Researcher: A histidine sits on a strand of our target, a PhnB-like domain-containing protein, facing a 93-residue minibinder.

The target sequence: MVMLTPYLIFNGTCEKAFNFYAEAFGGGKTIFARLDSNPNNPVMHASVTFTKYEGCIMGADTDKPVVISGMAICVVLPSREAIEEISVKLAEGGTLVQEFLPHPPPHQNDGAAEVLDRYGYTWYLST

The starting binder: VSTYRLKLNEPVQVTAPDGSIIAAEMRPIDDEGRALLSIRVELPDGESLADAMVINLNLNVTIDISVGDLDITMRVDGDDIVFEIRDLDDDDQ

How do they meet?

Modeller: All structures and binding outcomes here are computed predictions, not measurements. Binder residues 62, 64 and 66 pair backbone to backbone with the target strand from Thr30 to Arg34. On the binder's preceding strand, Asp51 and Met53 meet that histidine, target His45. Target Lys29 and the loop at Asp36 flank the site.

Researcher: With that design as the baseline, what do L49Q and L59I do?

Modeller: They are predicted to destabilize the complex greatly. Binder Leu49 rests against target Lys29 and Ile31, and binder Leu59 against target Leu35, but the mutant cannot be placed reliably. Polar glutamine may suit that greasy contact poorly, though either replacement could be responsible.

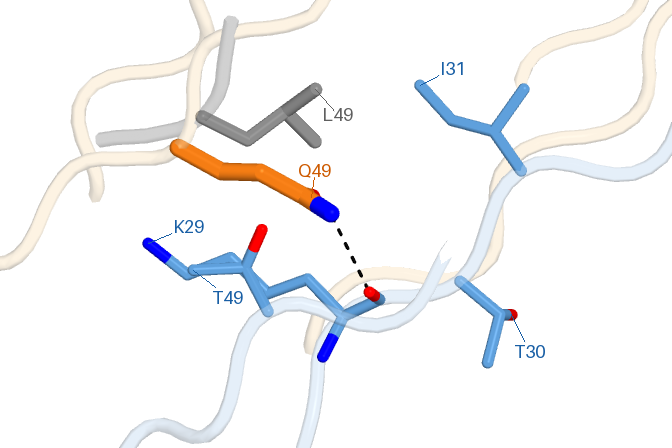
L49Q beside target Lys29, Ile31 and Thr49, with the old side chain gray, the new one orange and target residues blue. These views use one predicted model apiece and draw its polar contacts as dashes; the discussion ignores those that don't recur across predictions.

Researcher: What about D51N with V61T?

Modeller: The calculation strongly disfavors them. Binder Asp51 hydrogen-bonds to target His45 and Ser47, whereas asparagine keeps only the contact with target Ile31, suggesting that the carboxylate matters. Binder residue 61 merely grazes the target either way.

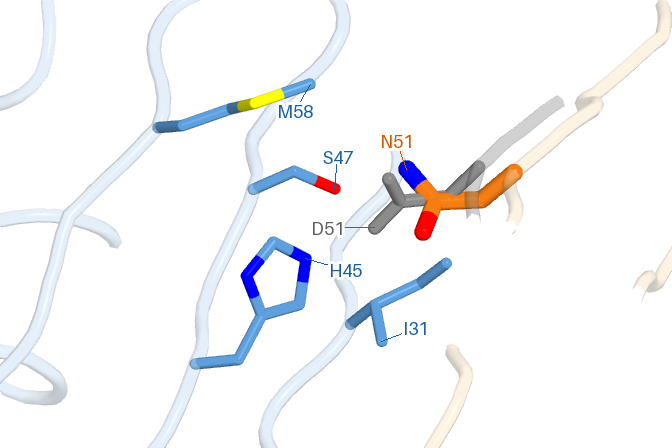
D51N among target Ile31, His45 and Ser47.

Researcher: And S48K with D64N?

Modeller: A large destabilization is predicted. Binder residue 48 loses its hydrogen bond to target Lys29. The binder shifts, and its residue 64 gives up a salt bridge to target Arg34, pairing with that residue's backbone instead of Phe32's.

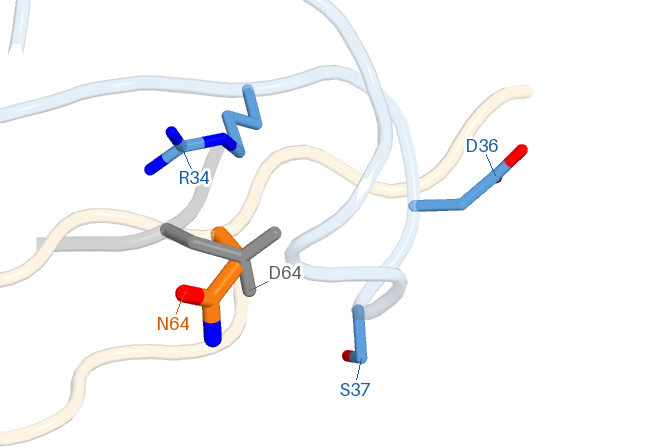
D64N near target Arg34 and Ser37, with the old binder laid onto the new pose.

Researcher: How do D64Y and R75L fare?

Modeller: They are heavily disfavored. Again the binder slides, with Tyr64 pairing to target Arg34 and lying against target Leu35, Asp36 and Ser37. Binder residue 75 has no lasting contact, so suspicion falls on position 64.

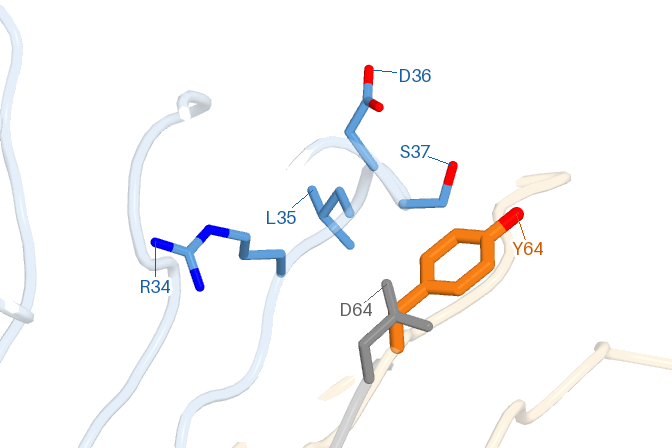
D64Y beside target Arg34 through Ser37, with the old binder laid onto the new pose.

Researcher: Suppose S48K comes with L59M?

Modeller: Predicted stability is essentially unchanged, so the baseline stays. Binder Lys48 keeps the backbone hydrogen bond to target Lys29, and methionine takes over leucine's contact with target Leu35. This hints that D64N drove the earlier loss.

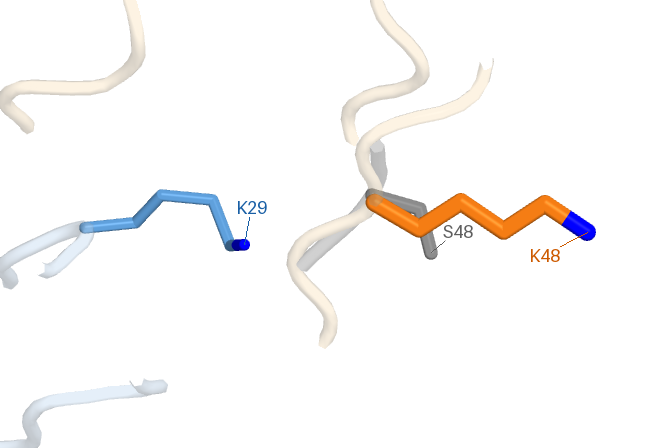
S48K next to target Lys29.

Researcher: What of M53L with V67G?

Modeller: This mutant is disfavored. Binder Leu53 still meets target His45, but glycine removes the side chain that leaned on target Lys29. Glycine may also loosen the strand, and new contacts elsewhere apparently do not compensate.

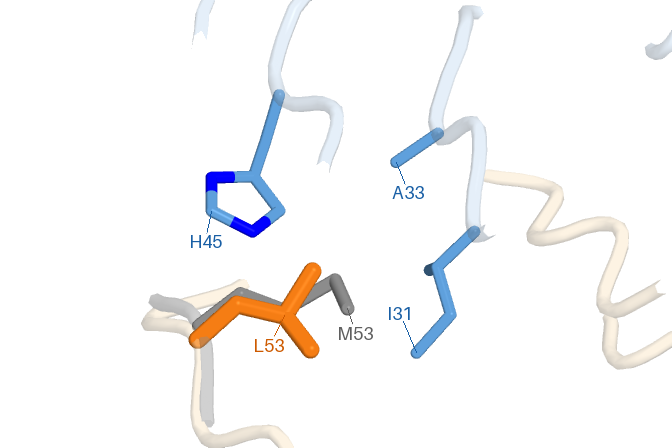
M53L facing target Ile31, Ala33 and His45.

Researcher: And S48G with I63Y?

Modeller: They are predicted to destabilize the complex severely. Binder Gly48 lets go of target Lys29. Tyrosine keeps isoleucine's contact with target Ala33, but binder Asp51 no longer nestles against target His45. Added flexibility or added bulk could be to blame.

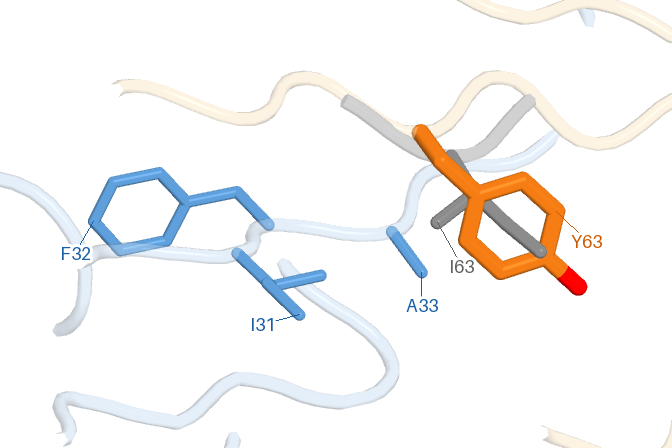
I63Y alongside target Ile31, Phe32 and Ala33.

Researcher: What happens with M53F and N60P?

Modeller: The pair is predicted to stabilize the complex and becomes the baseline. Where methionine lay against target His45, binder Phe53 also covers target Ile31 and Ala33. Binder Pro60 keeps the backbone bond to target Asp36, trading asparagine's additional hydrogen bond for packing. The aromatic ring may fill the surface better and proline may steady the loop, but their effects cannot be separated.

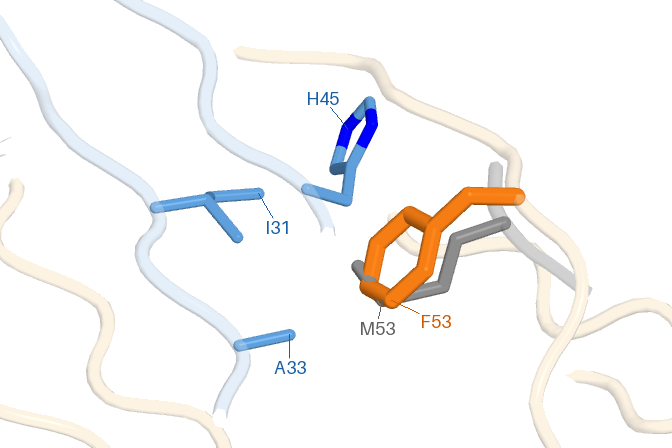
M53F facing target Ile31, Ala33 and His45.

Researcher: From there, what about I39W and P60V?

Modeller: They are strongly disfavored, and no dependable pose emerges. Binder Ile39 has no stable target contact, so tryptophan might disturb the binder's own fold, while valine might alter the loop facing target Asp36.

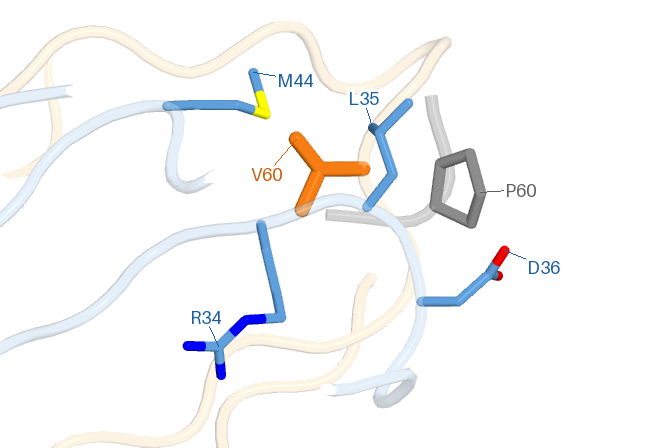
P60V near target Leu35 and Asp36, with the mutant laid onto the earlier pose.

Researcher: And I63E with D64Y?

Modeller: The prediction is a major destabilization, with the binder's placement uncertain. Glutamate puts a charge where isoleucine met nonpolar target Ala33, which is plausibly costly, but D64Y is already suspect too.

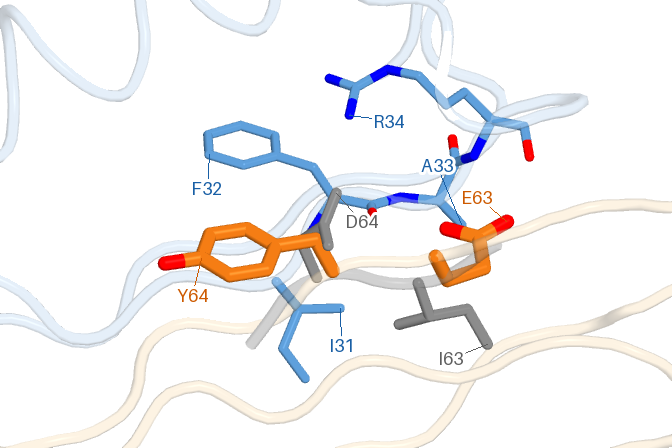
I63E and D64Y along target Ile31 through Arg34, with the mutant laid onto the earlier pose.

Researcher: What do N9T and S66D do?

Modeller: The calculation favors them, and both join the baseline. Binder residue 9 has no regular target contact, and Asp66 keeps serine's backbone pairing with target Thr30, so these contacts do not explain the gain. Elsewhere, binder Thr62 gains backbone pairing with target Asp36, and binder Glu47 settles against target Lys29. Binder Phe53 leaves target Ile31, and binder Asp64 loses its salt bridge, which therefore seems dispensable.

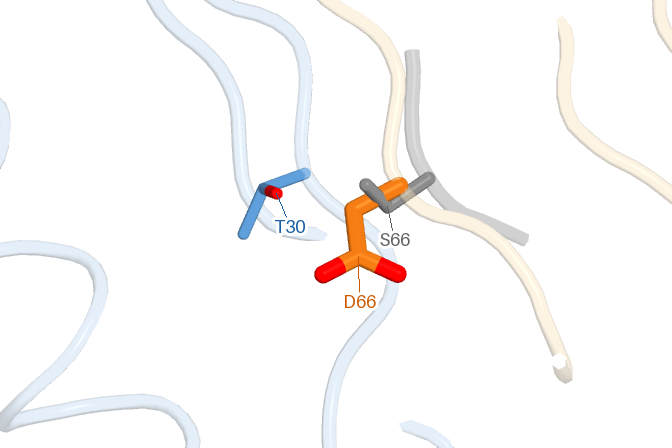
S66D opposite target Thr30.

Researcher: How about D51V with F53L?

Modeller: This mutant is sharply disfavored and has no trustworthy pose. Valine cannot make aspartate's hydrogen bonds to target His45 and Ser47, and leucine offers less surface than phenylalanine. Both may contribute.

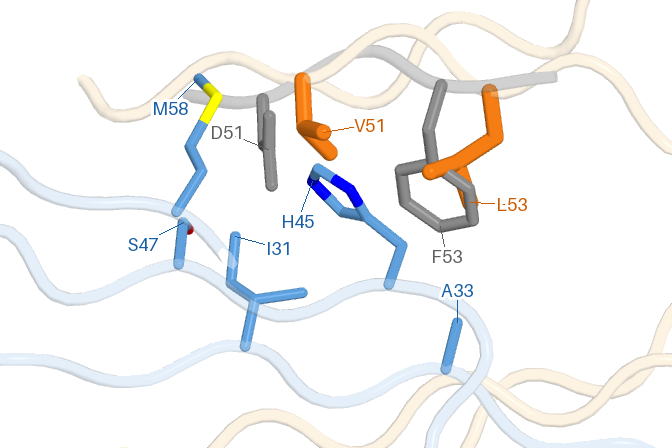
D51V and F53L near target Ile31, Ala33, His45 and Ser47.

Researcher: And L49V with F53N?

Modeller: They are predicted to destabilize the complex greatly, leaving its arrangement unresolved. Both shrink side chains, and one turns polar, probably stripping cover from target Ile31, Ala33 and His45.

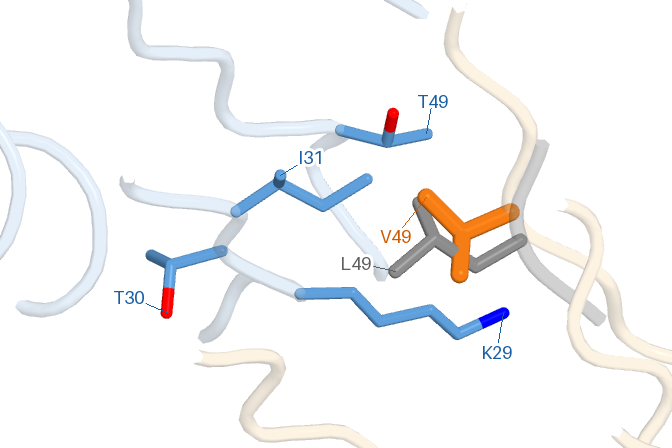
L49V beside target Lys29, Ile31 and Thr49.

Researcher: What about P60K and I63M?

Modeller: The calculation disfavors them. Their contacts with target Asp36 and Ala33 persist, but binder Thr62 trades backbone pairing with target Asp36 for a hydrogen bond to target Ser37. Losing proline may relax the loop, though methionine could also matter.

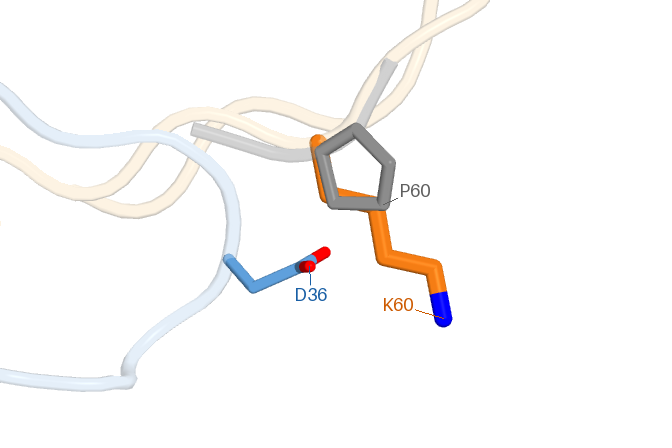
P60K next to target Asp36.

Researcher: And L59Y with V67E?

Modeller: The calculation is about neutral, and neither is kept. Binder Glu67 turns valine's packing into a salt bridge with target Lys29, but binder Ser48 loses its bond to that lysine, and tyrosine only brushes target Leu35. Gains and losses may cancel.

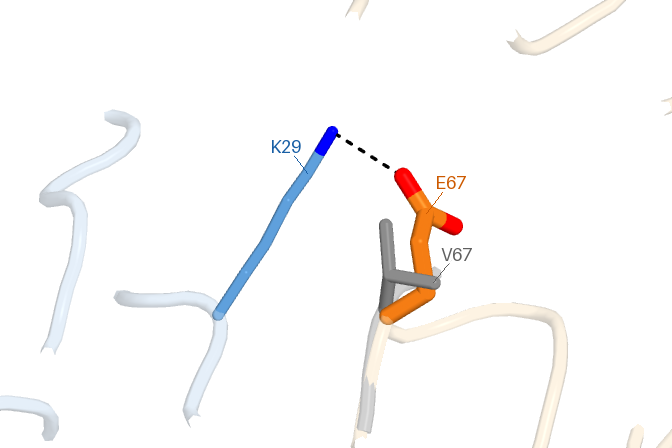
V67E beside target Lys29.

Researcher: What do D51E and D66E do?

Modeller: A large destabilization is predicted, with no reliable docking. Both keep their charge and grow longer. Since binder residue 66 pairs through its backbone, the likelier problem is Glu51 overreaching target His45 and Ser47.

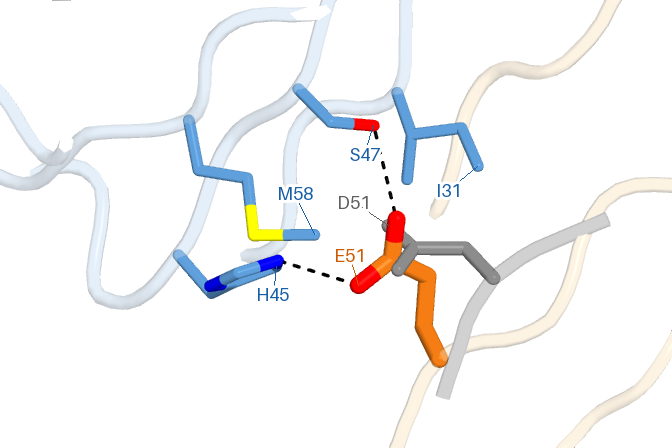
D51E among target Ile31, His45 and Ser47.

Researcher: How does F53N fare with D66T?

Modeller: The pair is strongly disfavored. Binder Thr66 still pairs with target Thr30. Binder Asn53 touches target His45 but not Ala33, and binder Asp51 loses its packing against target His45 and its bond to target Ser47. Perhaps the ring helps seat its neighbor.

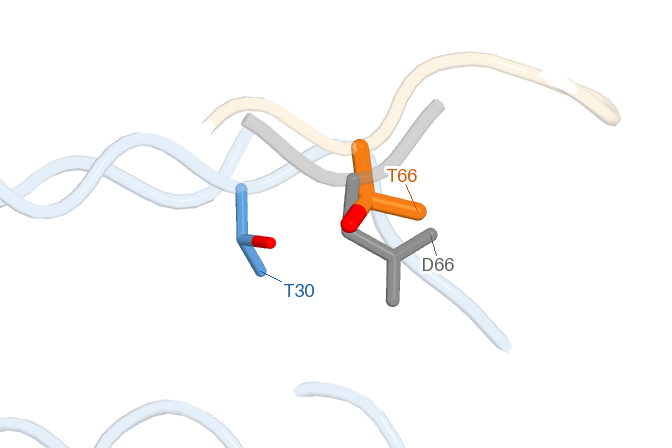
D66T opposite target Thr30.

Researcher: And D64W with R75Y?

Modeller: They are predicted to destabilize the complex substantially. Binder Trp64 stays paired with target Phe32 and adds contacts with target Arg34, Ser37 and Pro39, while binder residue 75 loses a faint touch on target Ser37. Backbone bonds from binder Ser48 to target Lys29 and binder Thr62 to target Asp36 disappear, possibly outweighing the added packing.

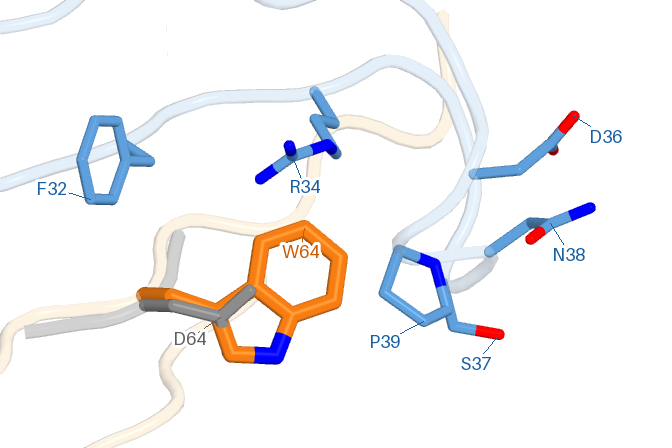
D64W near target Phe32, Arg34, Ser37 and Pro39.

Researcher: What about S20T and A35V?

Modeller: They are disfavored, though neither binder position holds a target contact before or after. Binder Thr62 again loses backbone pairing with target Asp36 as packing shifts elsewhere, so the effect is presumably indirect.

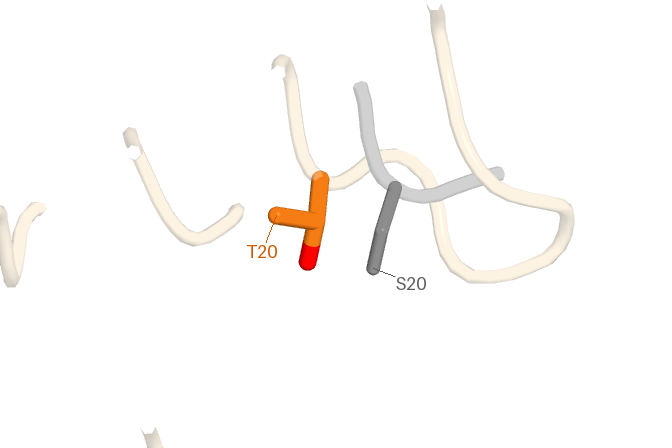
S20T, with no target residue close enough to draw.

Researcher: Which design comes out best overall?

Modeller: The one carrying N9T, M53F, N60P and S66D, which the calculation strongly favors over the start.

Its sequence: VSTYRLKLTEPVQVTAPDGSIIAAEMRPIDDEGRALLSIRVELPDGESLADAFVINLNLPVTIDIDVGDLDITMRVDGDDIVFEIRDLDDDDQ

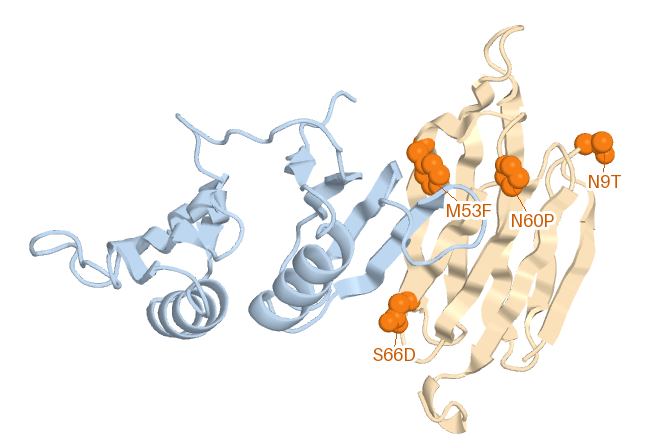
The whole final complex, with the target pale blue, the binder pale orange and side chains that differ from the start as orange spheres.

Researcher: So what does this target want from a binder?

Modeller: The predictions favor a strand whose residues 62, 64 and 66 pair with the target backbone from Thr30 to Asp36, with nonpolar binder Ile63 and Ile65 against target Ala33 and Ile31. Around target His45, they favor a short carboxylate at binder position 51 and an aromatic ring at 53. Binder Leu49 covers target Lys29 and Ile31, and the preferred design has proline at 60 and aspartate at 64 and 66. Binder positions 48, 59 and 67 accept some variation.

Because replacements come in pairs, individual preferences remain inferences. Still, the predictions argue against altering binder Asp51 or Asp64, putting glycine in the contacting strands, or using smaller or polar side chains at 49, 53 and 63. They also disfavor extra packing that comes at the expense of backbone pairing.